User: The target is the UPF0102 protein CL609_01820 from Chloroflexota: MGFLQKHELGRWGEQTANDFLAQQGVKILAKNYRSRYGEIDLIGWDGDSLVFFEVKTRQSLHFGSPDQAVAGDKIKHIINTALIYISTYYHQEPLWRIDIISINRNPKSNSYDVQWIKNAAA

The starting nanobody is: EVQLVESGGGLVQPGRSLTLSCAASGFTISGILMGWYRQAPGKQRELVAAIFLRFRVDADSVKGRFTISRDNAKNSIYLQMNSLRPEDTALYYCARPGNPELGREPVWGQGTQVTVSS

Predicted structure:
């Protein structure tokens, strides 16, 4: 037990977000969708809305205030990739948005909490 | 009535440039998702470029050679096509995708032919 390495933490975080969202009733459509502009970690239906999820995972022995900020360049890349996805797969534009799943892991206890931040690019 | 009308197609030599225009009537293009699509004979329609607010993207098949733009005052979108290749030969459509939540049907133009040949 202990600190996960960076790439292991990322994979664990994405799986944890997937499982959390499925439990919340989100119908997952795609994982790690890539375009020339960037990558979207998860895509799914939350009711009637198509949601593009950015997963942010942190670990520390002391939980601090979660970092809810998304860098401006990162938001741009997510939006561009979402536009590719929508324009490729839908001839009728869905209601859509970008959300953040913020996960804080305690490596000593293996506990974690999940915060679902809706409309992160609004 | 809601309408999209494409223009600017034609026959061009490889390596040359062409600008397509798409004039919208019956609705305002400002702030909505608009796109250019193309269909070559015997192939499925494919995305070329899309614009939403200030964001612009192009498909991998045209990577960096085509640029979509919008002029809200003229209620029009454009496709600047540079470094044209024979494989760009297709019927080009502009489109406003539908939105079932808003009761909005998709709108397609009739298309403008682009032929790239020596």

How does it sit?

Model: Numbered sequentially along each chain, the binder's F52, F55 and V57 lie against a target helix spanning K76 to T88. Its D58 and D60 form salt bridges with target R36, while CDR3 follows the target loop at H91 to E93. Structures and binding changes alike come from computer predictions, not measurements.

User: Binder V57 touches target Y37, N80, L83 and I84, and D58 bonds to target R36 and Y37. Does V57I/D58R push affinity up or down?

Model: Far down, in the prediction, with no reliable pose. Arginine probably repels target R36, though the edits aren't separated. The start remains the parent, the best design so far, on which each trial builds.

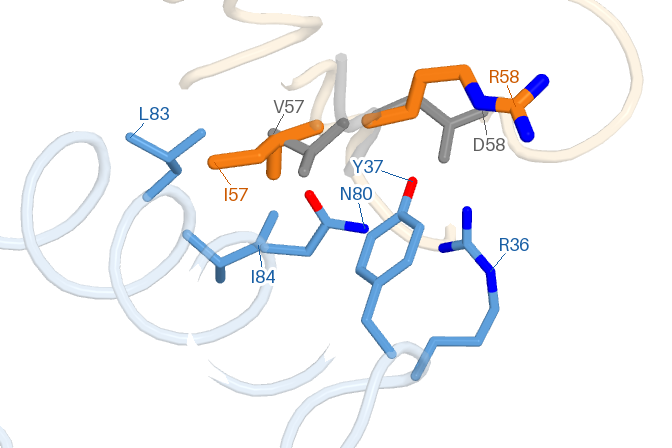
V57I/D58R overlaid on the parent's pose near target R36, Y37 and L83, with old side chains gray, new ones orange and target residues blue. In every panel, a dashed line is a polar contact in that particular model; the discussion ignores those that don't recur across predictions.

User: Binder F55 rests on target K76 and I79. Does F55V compromise binding?

Model: Yes, predicted binding falls sharply, leaving no dependable pose. Valine may be too short to reach the helix.

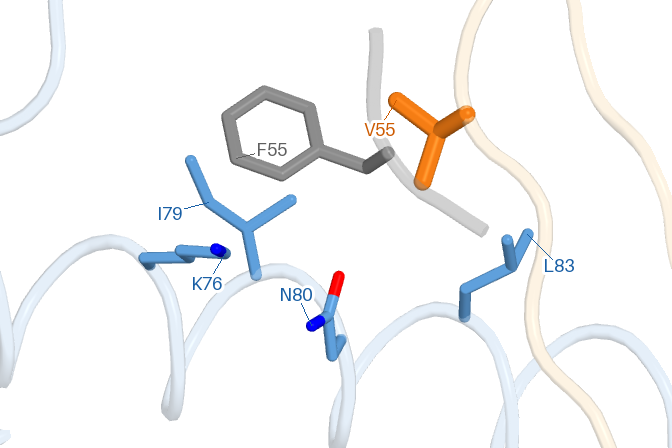
F55V beside target K76 and I79.

User: Binder D58 pairs with target R36, and P97 touches target E93. Tell me whether D58M/P97T gains or loses affinity.

Model: It loses much of its predicted affinity and cannot be placed confidently. Methionine cannot form aspartate's salt bridge, a plausible cause, but P97T may contribute.

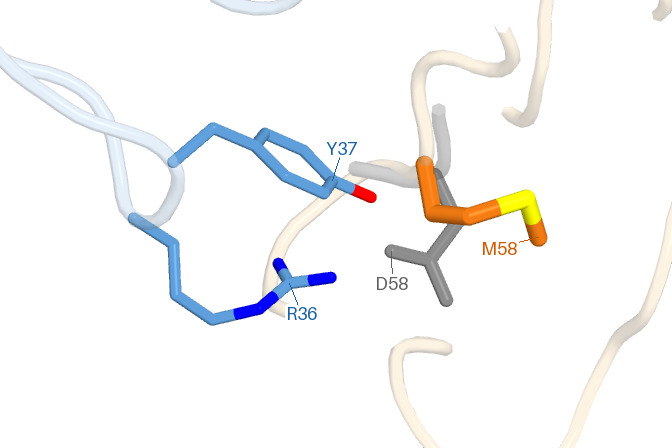
D58M beside target R36 and Y37.

User: Binder A50 only grazes target S87. With A50T, would the binder hold on more firmly?

Model: No, far less firmly in the model, with no settled pose. A branched side chain may not fit so near the helix.

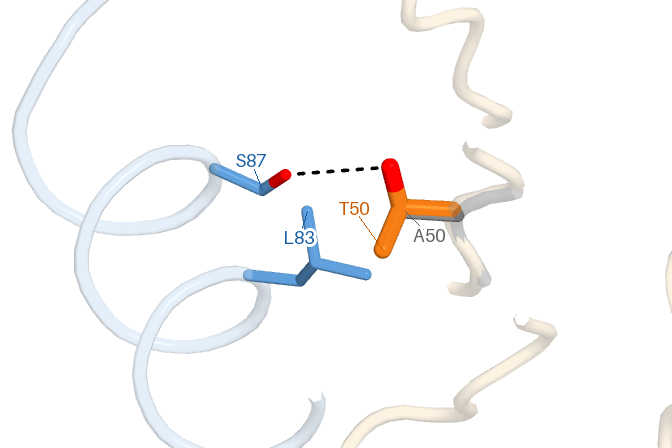
A50T beside target L83 and S87.

User: Binder G98 makes backbone hydrogen bonds with target H91 and E93, and N99 brushes that E93. Does G98Q/N99H strengthen binding?

Model: No, computed binding is much weaker and the pose uncertain. Glycine may be what lets the backbones approach closely, although either edit could be responsible.

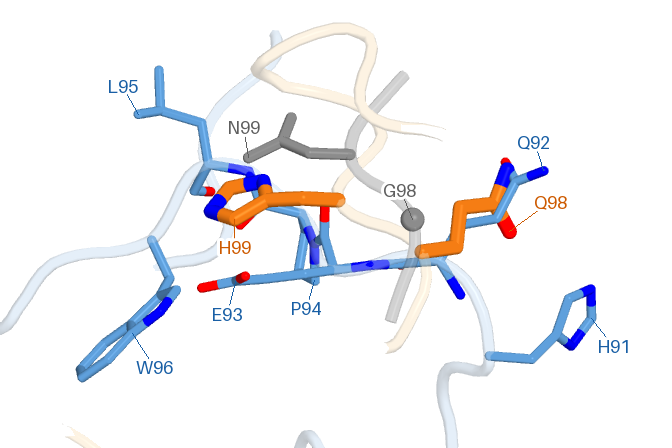
G98Q/N99H overlaid on the parent's pose near target H91, Q92 and E93.

User: Binder P100 lies against target Q92. Which way does P100V move affinity?

Model: Up, by the prediction, so this becomes the parent. Valine keeps that contact and binder N99 gains a backbone hydrogen bond to target Q92, while binder K63 leaves target R36. Removing proline's ring probably lets the loop adjust.

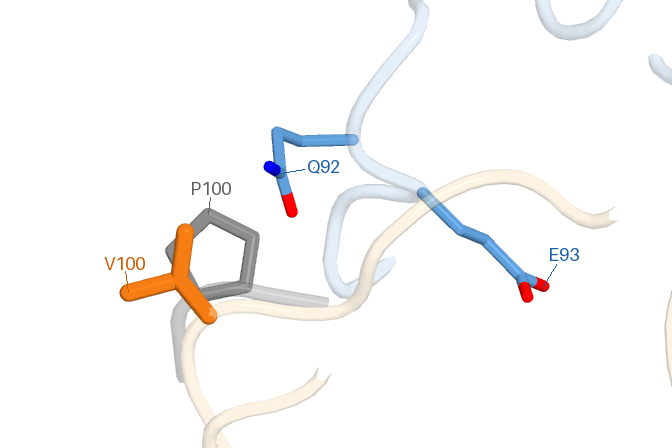
P100V beside target Q92 and E93.

User: Binder A59 just reaches target R36 and I84. Does A59W compromise binding relative to the new parent?

Model: Yes, severely, according to the model, which finds no convincing pose. Tryptophan is probably too bulky for this space.

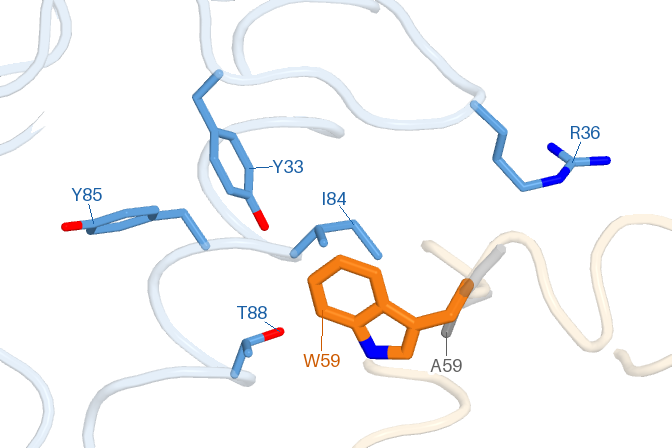
A59W overlaid on the parent's pose near target R36 and I84.

User: Binder F52 contacts target L83 and W96. Does F52P gain or lose affinity?

Model: It loses predicted affinity heavily, and its placement is unclear. Proline likely gives up hydrophobic reach and may distort CDR2.

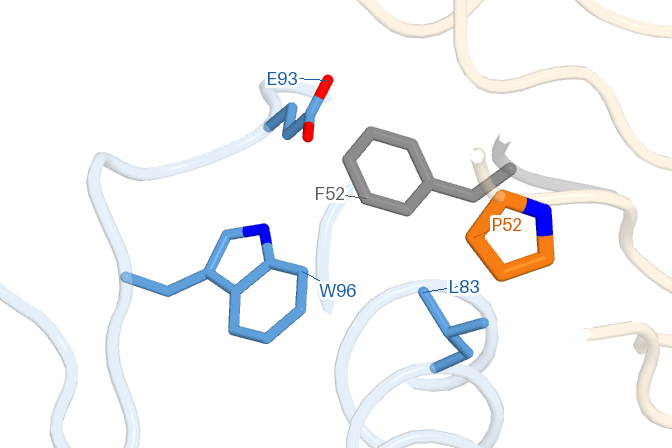
F52P overlaid on the parent's pose near target L83 and W96.

User: Binder V57 nestles among target Y37, N80, L83 and I84. Would V57Q give a firmer hold?

Model: No, the expected hold is far weaker, without a trustworthy pose. A longer, polar side chain probably suits this largely hydrophobic patch poorly.

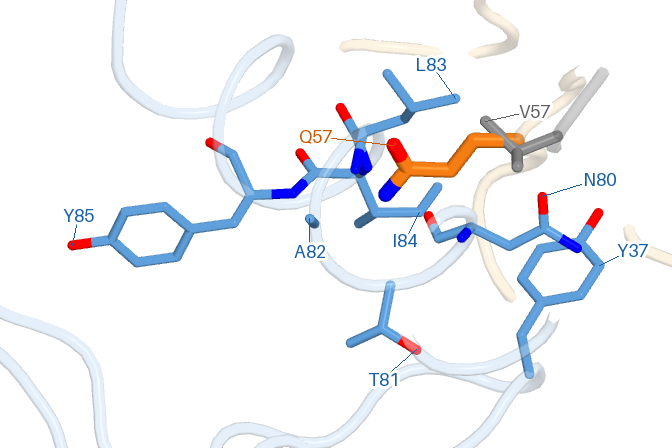
V57Q overlaid on the parent's pose near target Y37, N80, L83 and I84.

User: Binder D58 bonds to target R36 and Y37, and N99 to target Q92. Does D58S/N99T strengthen binding?

Model: No, modelled binding weakens greatly and no clear pose emerges. Serine lacks the charge to pair with target R36, though N99T's share is unknown.

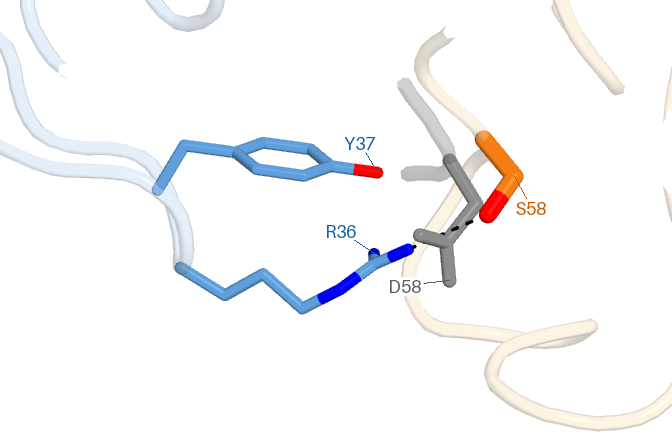
D58S beside target R36 and Y37.

User: Binder P97 sits against target E93. I'd welcome your opinion on whether P97H pushes affinity up or down.

Model: Predicted affinity goes far up, and the parent now carries P97H/P100V. Histidine presses against target S87 and H91 and hydrogen-bonds to the backbone of target Y90. Binder V100 adds a backbone bond with target E93 and contact with P94, and binder R104 adds a backbone bond to target Q92. A ring that both packs and hydrogen-bonds seems to seat CDR3 more fully.

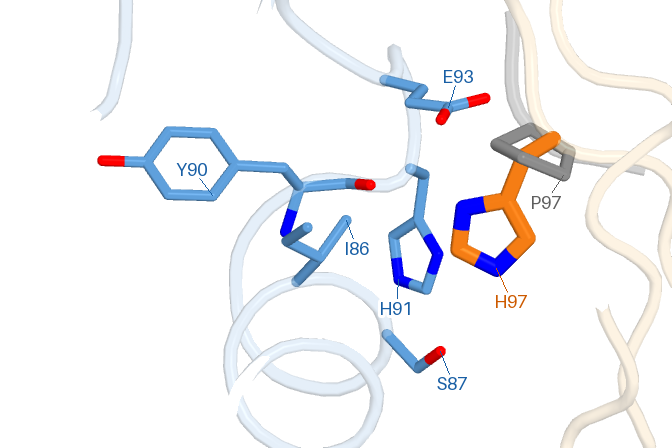
P97H beside target S87, Y90 and H91.

User: Binder G98 pairs with the backbone of target H91 and E93, and R104 bonds to target Q92. Does G98N/R104N compromise binding?

Model: Yes, the computed loss is large, with no credible pose. Crowding from replacing glycine is again plausible, but R104N cannot be excluded.

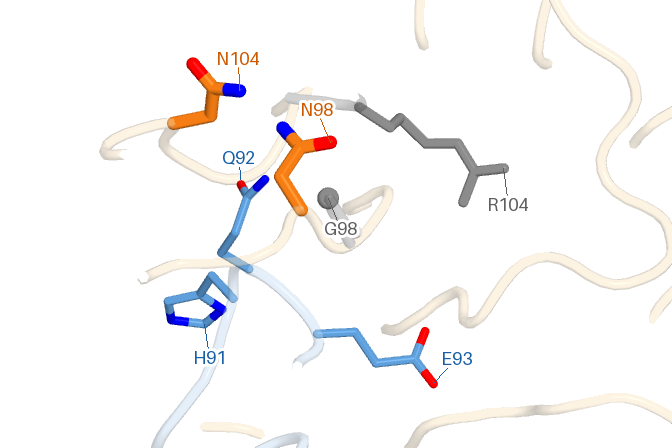
G98N/R104N overlaid on the parent's pose near target H91, Q92 and E93.

User: Binder F52 now rests on target L83, and E101 on target L95. Tell me whether F52L/E101Q gains or loses affinity.

Model: It gains predicted affinity, and both edits join the parent. Leucine keeps the hydrophobic contact with target L83, while glutamine only skims target L95. These contacts don't explain the gain, and neither edit can be credited alone.

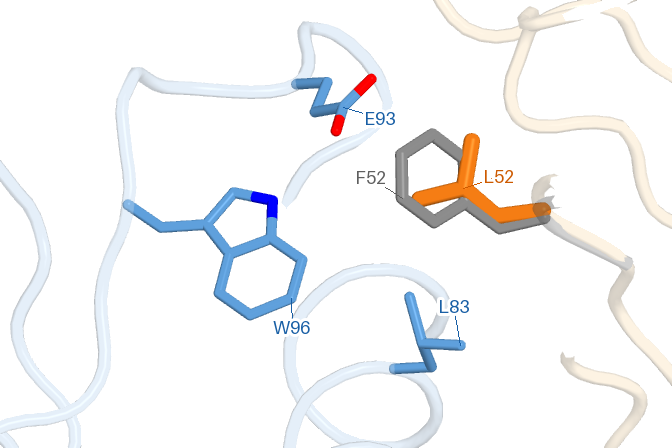
F52L beside target L83 and W96.

User: Binder V57 still meets target Y37, N80, L83 and I84. Would this parent hold on more firmly with V57Q?

Model: No, again far less firmly in the prediction, and the pose is unresolved. The apparent need for a compact hydrophobic residue persists despite the changes elsewhere.

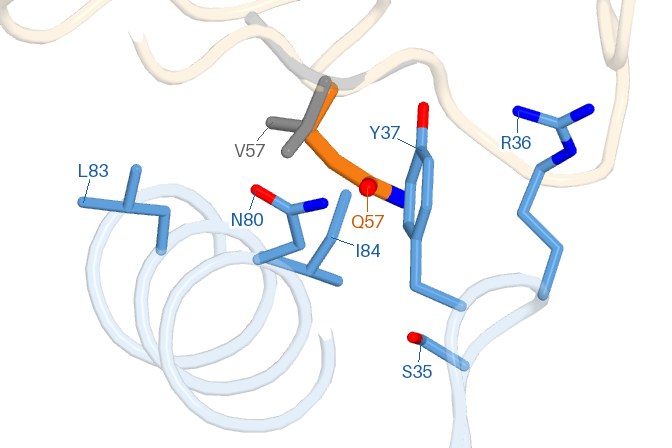
V57Q overlaid on the parent's pose near target Y37, L83 and I84.

User: Binder L33 leans on target E93. Does L33R strengthen binding?

Model: No, predicted binding is far weaker, with no reliable placement. A nearby glutamate doesn't guarantee a salt bridge, and arginine may be too long or too costly to bury here.

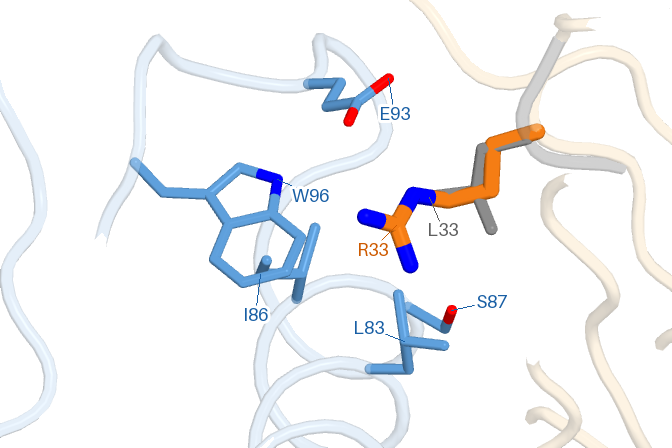
L33R overlaid on the parent's pose near target L83, E93 and W96.

User: Binder A59 grazes target R36 and I84, and P106 contacts target H91 and Q92. Does A59L/P106Q push affinity up or down?

Model: Down, as modelled, so the parent stays. Glutamine touches target H91 and makes hydrogen bonds to it and Q92, while leucine's contacts remain marginal. However, binder L47, V57 and D60 lose interactions with target I84, L83 and R36, respectively. Leucine's bulk may nudge that region away, though the edits aren't tested separately.

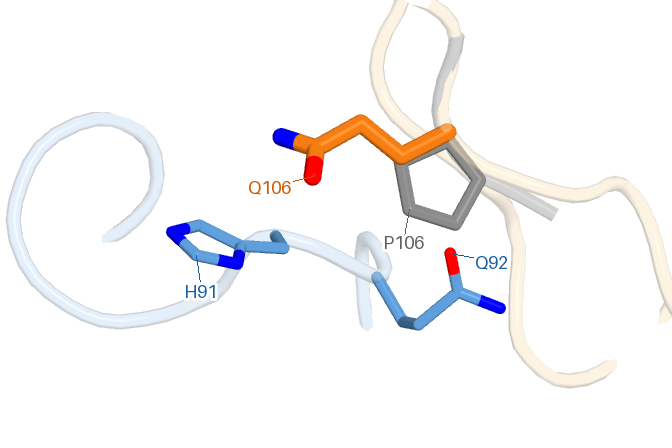
P106Q beside target H91 and Q92.

User: Which design ranks highest overall?

Model: The F52L/P97H/P100V/E101Q variant, with a confidently modelled interface and far better predicted binding than the start: EVQLVESGGGLVQPGRSLTLSCAASGFTISGILMGWYRQAPGKQRELVAAILLRFRVDADSVKGRFTISRDNAKNSIYLQMNSLRPEDTALYYCARHGNVQLGREPVWGQGTQVTVSS

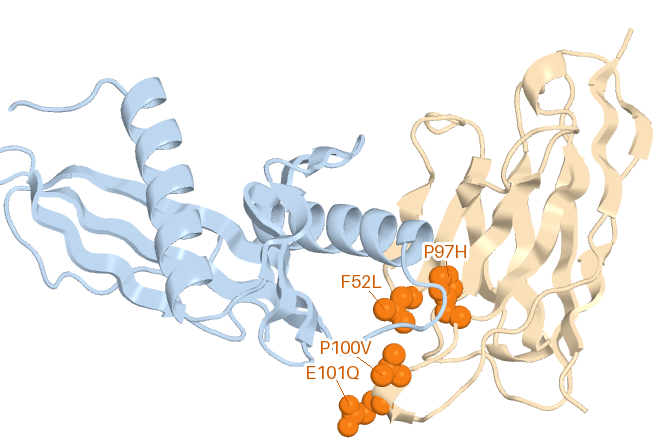
The whole final complex, target pale blue and binder pale orange, with side chains that differ from the start as orange spheres.

User: What does this target want from a binder?

Model: The predictions favor hydrophobic side chains against the target helix around I79, L83 and I84: leucine at binder position 52, a large ring at 55 and compact valine at 57. Beside them, they favor acidic D58 facing target R36 and Y37.

Along the target loop from Y90 to P94, they favor histidine at binder position 97 for packing and hydrogen bonding, with G98 and V100 pairing backbone to backbone. The cases for L52, D58 and G98 rest on contacts and paired edits, so they are less certain.

They argue against enlarging binder A50 or A59, shrinking F55, or placing proline at 52, glutamine at 57 or arginine at 33.